A minibinder for the GSK3-beta interaction protein of Microplitis

The starting design was a 94-residue minibinder with four helices, set against a largely helical surface of the GSK3-beta interaction protein from Microplitis. All structures and binding effects described here were inferred by computation, and none was measured.

Target sequence, possibly a single domain: MIHEEKVLDENEWKIEAQAIINDVKNHVLEINISHKLPSTNNKIYLNLTTLEGFKYTIEVSSAGFSIIADQHDTITNTRTQVFETPYGLLDSISEKYRESFGNDLIDKLNNLSDS

Starting design: SLSPAEARLIRAVIRSAVADFVASEKARGNPRLIARAQRIARKIEALLQKSERENDDELLLRLLITLLRSGFPPPKTNGVLREIWKEWAAAVRQ

Computed backbone of the complex, before any changes:
């Protein structure tokens, strides 16, 4: 039997979404799963507020991460390029994310040199 | 422990990612963030050189994991190294 690449179901998408949220929550004002836009076996929607205060709806799927609206809980006909990671998406749209990320990384690197 | 070939690969992949990270900030043009990217790059390079000089594979692996878990951007210009990075990042998240 030839196995296709793993396809997440709706519950698995919610688990993946929470892991994404936990990974980036310290570098944004708000990120959470949209309760108004339904998740499916193919995708899930996140509401993002950047440290600058900009609001977005993010579509997460096997293709990756894209912004589909400049407000929460909204789908539009337009979307950004698909980013492979949430970090790449945030890197492209939020200067304050890049600053917060860099500060945190410097601290972590300092801890490594202290052994 | 790492074989010498594995350690050389890890250092090469990290150096590629760091070079592309600095280049990306330079392209964006904010002098303050460019200086920070260069500071990060110098600190990573110092750790890479220390790991090699002292044969400290644990330091090298801790550095790699720190970068992967932080969401540090992958290599951009070398597709082979980019795919290796992505495989490592996926493994660390599990």
């Amino acid at each position: 039997m030839i196995h296709e690449e793993k396809v997440l179901d709706e519950n698995e998408w919610k688990i993946e979404a929470q892991a994404i949220i936990n990974d980036v929550k310290n570098h944004v004002l708000e990120i959470n799963i949209s309760h108004k836009l339904p998740s499916t076996n193919n995708k899930i929607y996140l509401n993002l507020t950047t440290l600058e205060g900009f609001k977005y709806t993010i579509e997460v799927s096997s293709a990756g991460f894209s912004i589909i609206a400049d407000q929460h809980d909204t789908i539009t006909n337009t979307r950004t390029q698909v980013f492979e990671t949430p970090y790449g998406l945030l890197d492209s749209i939020s200067e304050k994310y890049r600053e917060s990320f860099g500060n945190d990384l410097i601290d972590k690197l300092n801890n490594l040199s202290d052994s | 422990s790492l074989s010498p070939a594995e350690a050389r690969l890890i250092r090469a992949v990290i150096r590629s990612a760091v070079a592309d990270f600095v280049a990306s900030e330079k392209a964006r043009g904010n002098p303050r963030l460019i200086a920070r990217a260069q500071r990060i790059a110098r600190k990573i390079e110092a750790l890479l050189q220390k790991s090699e000089r002292e044969n400290d594979d644990e330091l090298l692996l801790r550095l790699l994991i720190t970068l992967l878990r932080s969401g540090f951007p992958p290599p951009k210009t070398n597709g082979v190294l980019r795919e290796i990075w992505k495989e490592w990042a996926a493994a660390v998240r599990q």

The binder's second helix lay along the target, with I40, I44 and L47 covering a strip that ran from target G102 through L105, I106 and L109 to L112. Binder L63, L67 and F72 flanked this strip. Nearby, binder E25, R28, R32 and R36 met the target's charged D91, R98 and E99, while the fourth helix reached target E16, D23 and E84. Every mutation below was made in the binder and judged against the working design, the best one up to that point.

Round 1. Consider K86→E. Relative to the starting design, predicted affinity was lowered. The lysine had formed a salt bridge with target E84, and the glutamate put a negative charge beside that same carboxylate. Turning attraction into repulsion probably explained the loss.

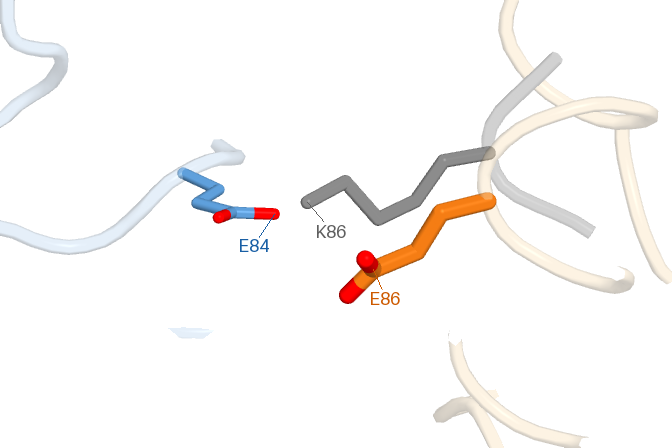
K86→E beside target E84, with the old side chain gray, the new one orange and the target's residues blue. In every panel, a dashed line is a polar contact in that particular model; the text goes by what most predictions agree on, which may be fewer bonds.

Round 2. Predicted binding after R28→Q/I40→Q was greatly reduced, and the complex could not be modelled reliably. R28 had paired with target D91, and I40 had rested on target G102, L105 and I106. Glutamine offered neither a charge for the first site nor a nonpolar surface for the second, so either mutation could have been responsible.

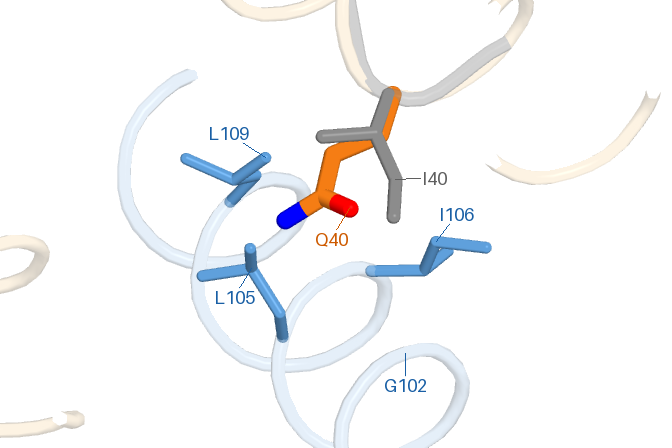
I40→Q, overlaid on the earlier design's pose, with target G102, L105, I106 and L109.

Round 3. With E25→Q/R82→S introduced, computed affinity fell. Q25 only grazed target R98, the glutamate's former salt-bridge partner, and the short serine gave up the arginine's bridge to target E84. Binder L33 and R36 also lost some of their hold on target E99. The cost could not be assigned to one site.

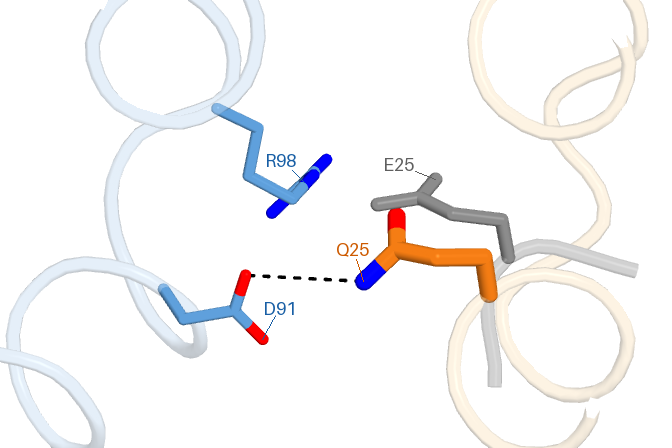
E25→Q with target D91 and R98.

Round 4. As a result of E25→F/L47→P, much predicted affinity was lost, and no dependable binding arrangement emerged. Phenylalanine removed the charge that had paired with target R98, while proline replaced a leucine lying against target L109, L112 and S113. Proline lacks the backbone NH needed for helical hydrogen bonding and may have distorted the second helix, though it was not tested alone.

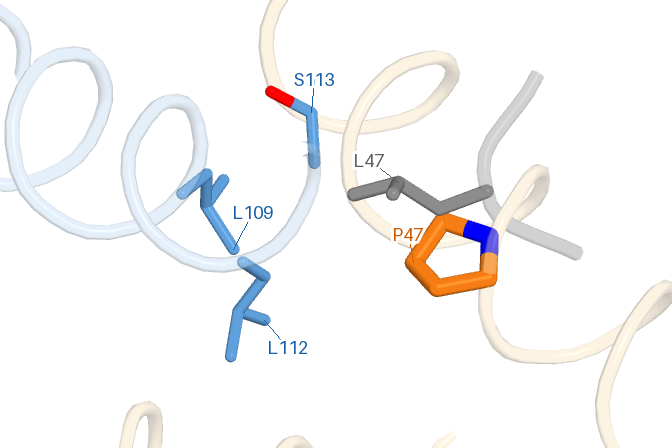
L47→P with target L109, L112 and S113.

Round 5. Engineered into the working design, E25→Y/R93→Q loosened modelled binding considerably. The tyrosine hydrogen-bonded to target D91 and leaned on R98, in place of the salt bridge to R98. Q93 lost the arginine's bridges to target E16 and D23, and binder L33 and R36 again shed contacts with target E99. The tyrosine's new contacts apparently could not offset these losses.

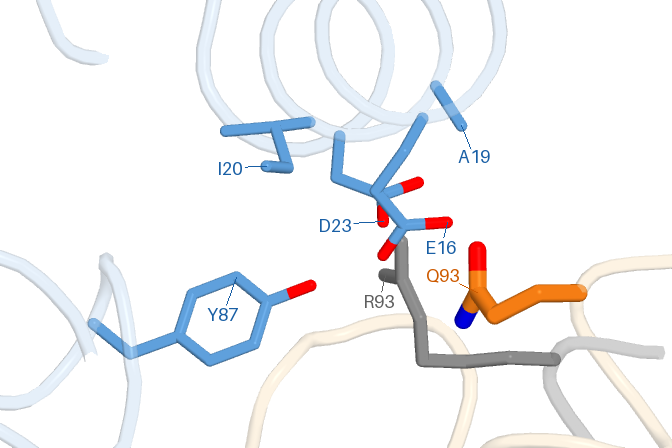
R93→Q with target E16, D23 and Y87 among the surrounding residues.

Round 6. Consider F21→L/L33→M. The expected affinity was lower than that of the working design. L21 lost the phenylalanine's faint contact with target F101, while the longer M33 added target R98 to its contacts with E95 and E99. Other contacts formed, including a bridge from binder R32 to target E95, but binder R36 left target G102 and I106, and binder K43 left L109. The exchange may have cost useful packing along the second helix.

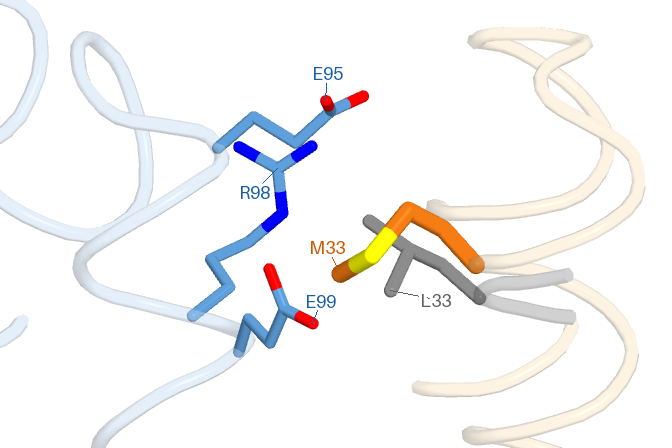
L33→M with target E95, R98 and E99.

Round 7. Modelled binding after I40→Y/I44→W was sharply reduced, with no trustworthy placement of the binder. The isoleucines had fitted against target G102, L105, I106 and L109. Large aromatic rings plausibly demanded more room than the closely apposed helices allowed.

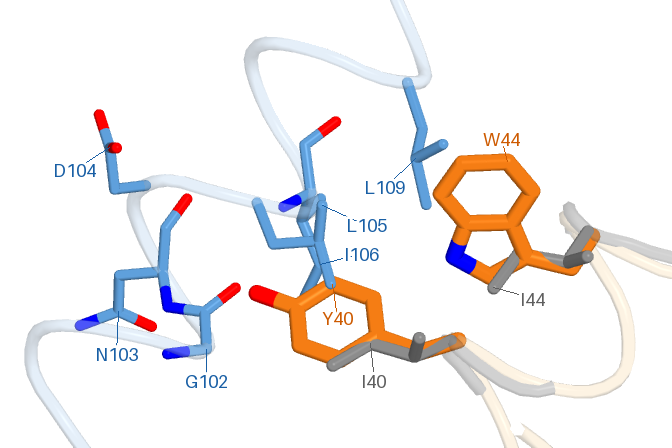
I40→Y/I44→W, overlaid on the earlier design's pose, with target residues including G102, L105, I106 and L109.

Round 8. With R28→D/R82→E introduced, predicted affinity declined. D28 gained a salt bridge to target R98, but surrendered the arginine's bridge to D91 and sat near the acidic E95. E82 faced target E84 with a like charge, and binder R36 lost its hydrogen bond to the backbone of target E99. As in round 1, added negative charge seemed ill suited to acidic neighbors.

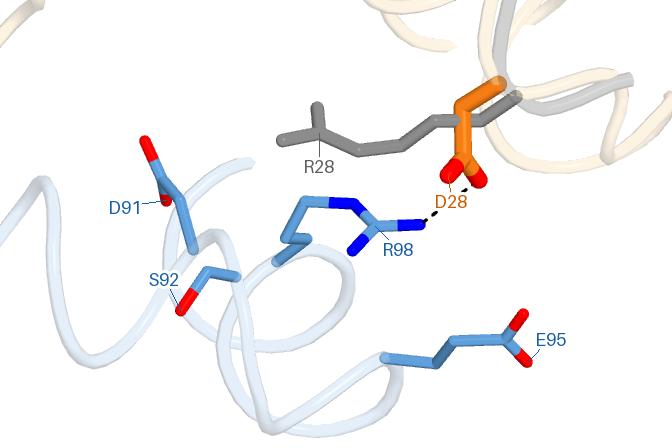
R28→D with target D91, S92, E95 and R98.

Round 9. L33→Q/I40→G resulted in a large loss of computed affinity and left the binder's position unresolved. Glutamine made the contact with target E95 and E99 more polar. Glycine removed the side chain covering target G102, L105 and I106, and also tends to destabilize helices. Every replacement of I40 so far had accompanied a steep drop, although always with a second mutation.

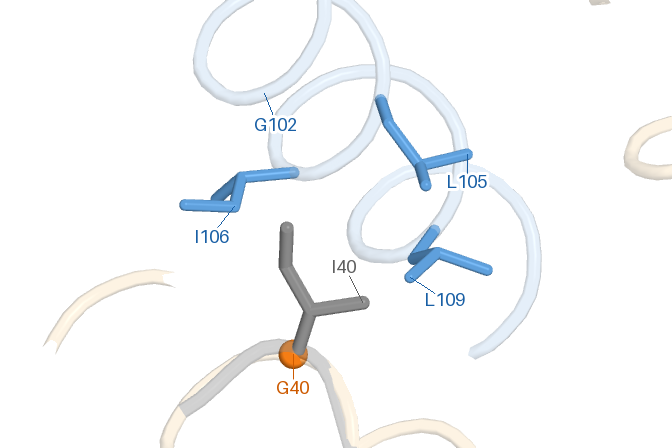
I40→G, overlaid on the earlier design's pose, with target G102, L105, I106 and L109.

Round 10. Placed in the working design, F72→W weakened predicted binding markedly. This loop residue still touched target F101 and L105, but binder R36 lost its bridge to target E99 and binder R39 its contact with I106. The larger ring may have nudged the second helix, though the contacts did little to explain so large an effect.

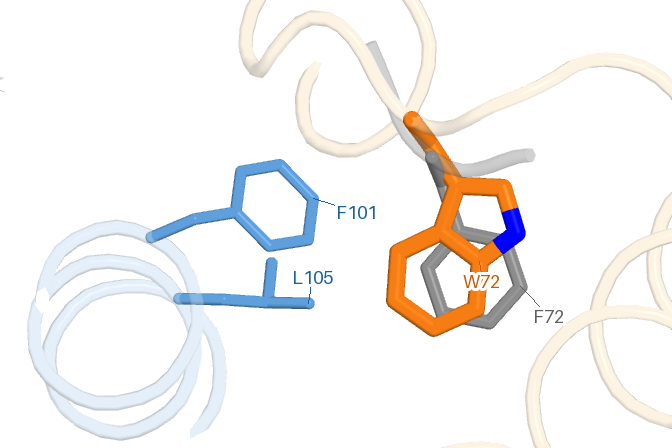
F72→W with target F101 and L105.

Round 11. Consider R69→K, in the third helix. Predicted affinity was neither appreciably raised nor lowered. Both side chains were positive and merely brushed target Y87, so little changed at the interface. The starting design remained the working design.

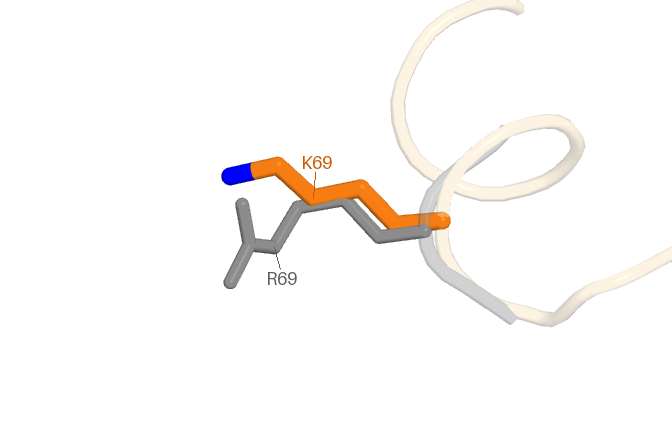
R69→K, with no target residue close enough to be drawn.

Round 12. Computed binding after E25→D/R28→G was much reduced. The aspartate kept the salt bridge to target R98, but the glycine had no side chain with which to reach D91 or lie against R98. Binder R36 also lost its bond to the backbone of target E99. The missing arginine, or a more flexible first helix, was a plausible cause, although the shortening at position 25 may have contributed.

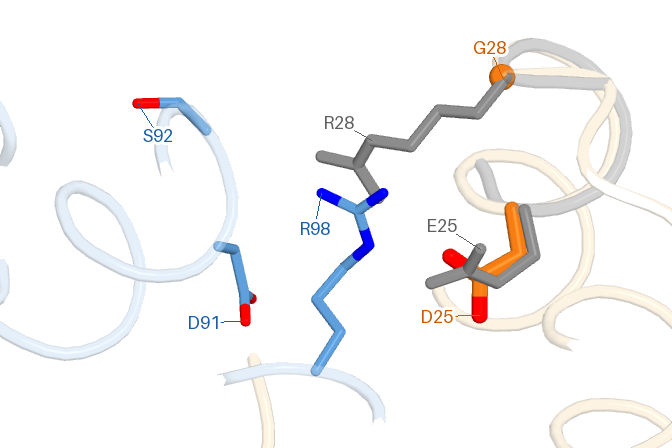
E25→D/R28→G with target D91, S92 and R98.

Round 13. With R36→Q introduced, predicted affinity rose. The glutamine kept the hydrogen bond to the backbone of target E99 and the contact with G102, and added a hydrogen bond to N103. It gave up the arginine's salt bridge to E99 and its packing against E99 and I106, while binder R82 let go of target E84. A compact amide seemingly suited this spot beside the target's glycine better than a long charged chain. This variant became the working design.

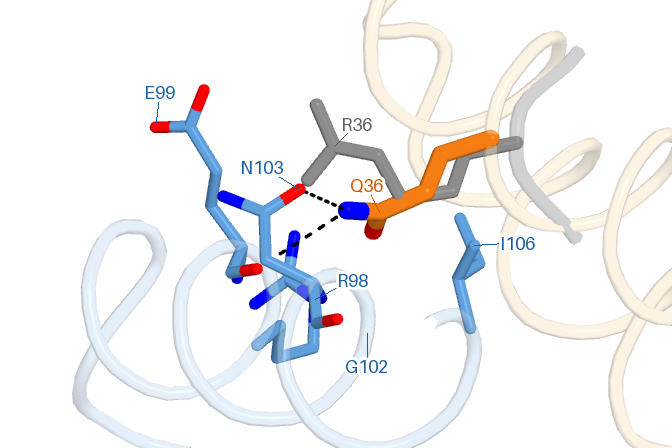
R36→Q with target R98, E99, G102, N103 and I106.

Round 14. As a result of R39→F/G71→F, modelled affinity dropped steeply. F39 lay against target I106 as the arginine had, and F71 pressed on target F101 and L105, where the loop glycine had made little contact. The binder shifted, however, and its R28 lost the bridge to target D91. The ring at position 71 may have acted as a wedge, but its effect was not isolated.

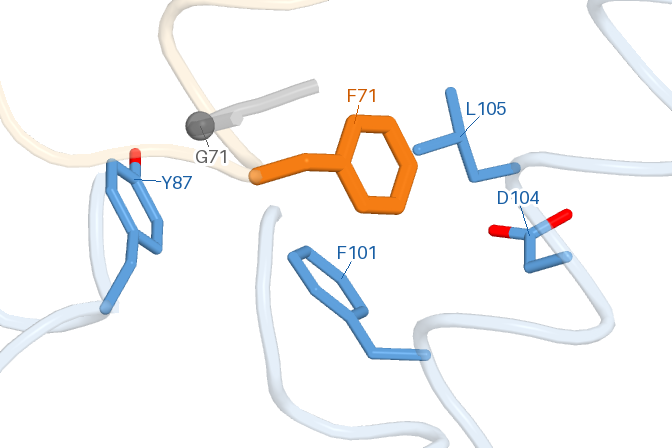
G71→F with target Y87, F101, D104 and L105.

Round 15. Engineered into the working design, R39→E/K43→L left predicted binding about the same. E39 still touched target I106 despite its reversed charge. L43 kept the lysine's packing against target I106 and L109 without the hydrogen bond to N110, and binder R82 regained target E84. Either both mutations were tolerated or their effects cancelled, and the pair was not carried forward.

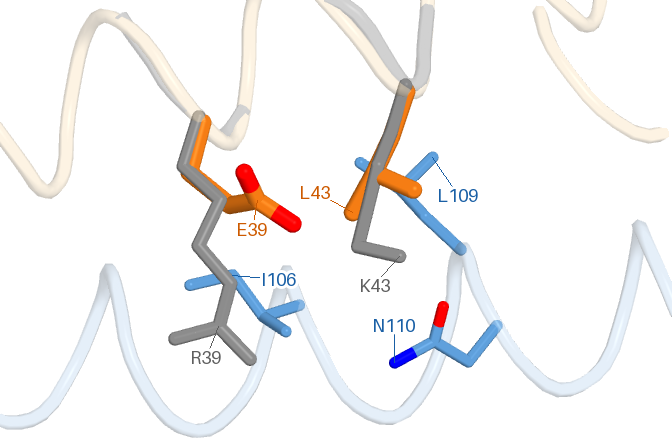
R39→E/K43→L with target I106, L109 and N110.

Round 16. Consider E25→R/K43→L. Relative to the working design, predicted affinity was raised. Where E25 had sat uneasily near target D91, R25 formed a salt bridge with it, taking over from binder R28, and lay against target R98 despite their shared charge. L43 again covered target I106 and L109 and gave up the bond to N110. Contacts appeared between binder F21, L47 and R82 and target F101, L109 and E84, respectively, while binder L33 withdrew from target E95 and R98. Better charge matching and a more nonpolar edge could each have helped, since neither mutation was tested alone. Both were kept.

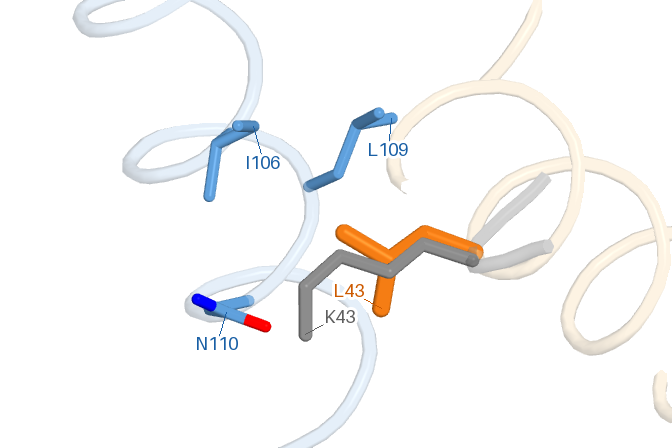
K43→L with target I106, L109 and N110.

The best design therefore carried E25→R/R36→Q/K43→L. It was predicted to bind far better than the starting design, and its interface was modelled with confidence.

Final design: SLSPAEARLIRAVIRSAVADFVASRKARGNPRLIAQAQRIARLIEALLQKSERENDDELLLRLLITLLRSGFPPPKTNGVLREIWKEWAAAVRQ

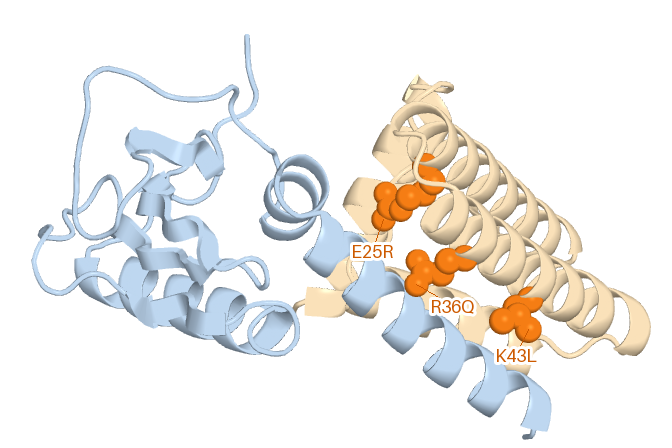
The final complex, with the target pale blue, the binder pale orange and the side chains that differ from the start shown as orange spheres.

The predictions favored a closely fitted nonpolar center. Binder I40, I44 and L47 covered the target strip from G102 to L112, with leucine accommodated at 43 and phenylalanine preferred to tryptophan at 72, against target F101 and L105. Variants that placed glycine, proline, glutamine or large rings at the central positions fared badly, as did the one with phenylalanines at 39 and 71, although all of these were paired mutations.

Around that center, the predictions favored glutamine at binder position 36, bonding to target N103 and the backbone of E99. They also favored positive side chains facing the target's acids: arginines at 25 and 28 near D91, arginine at 82 and lysine at 86 for E84, and arginine at 93 for D23. On this computed evidence, a binder should avoid setting carboxylates against those acids or adding bulk where the surfaces already meet.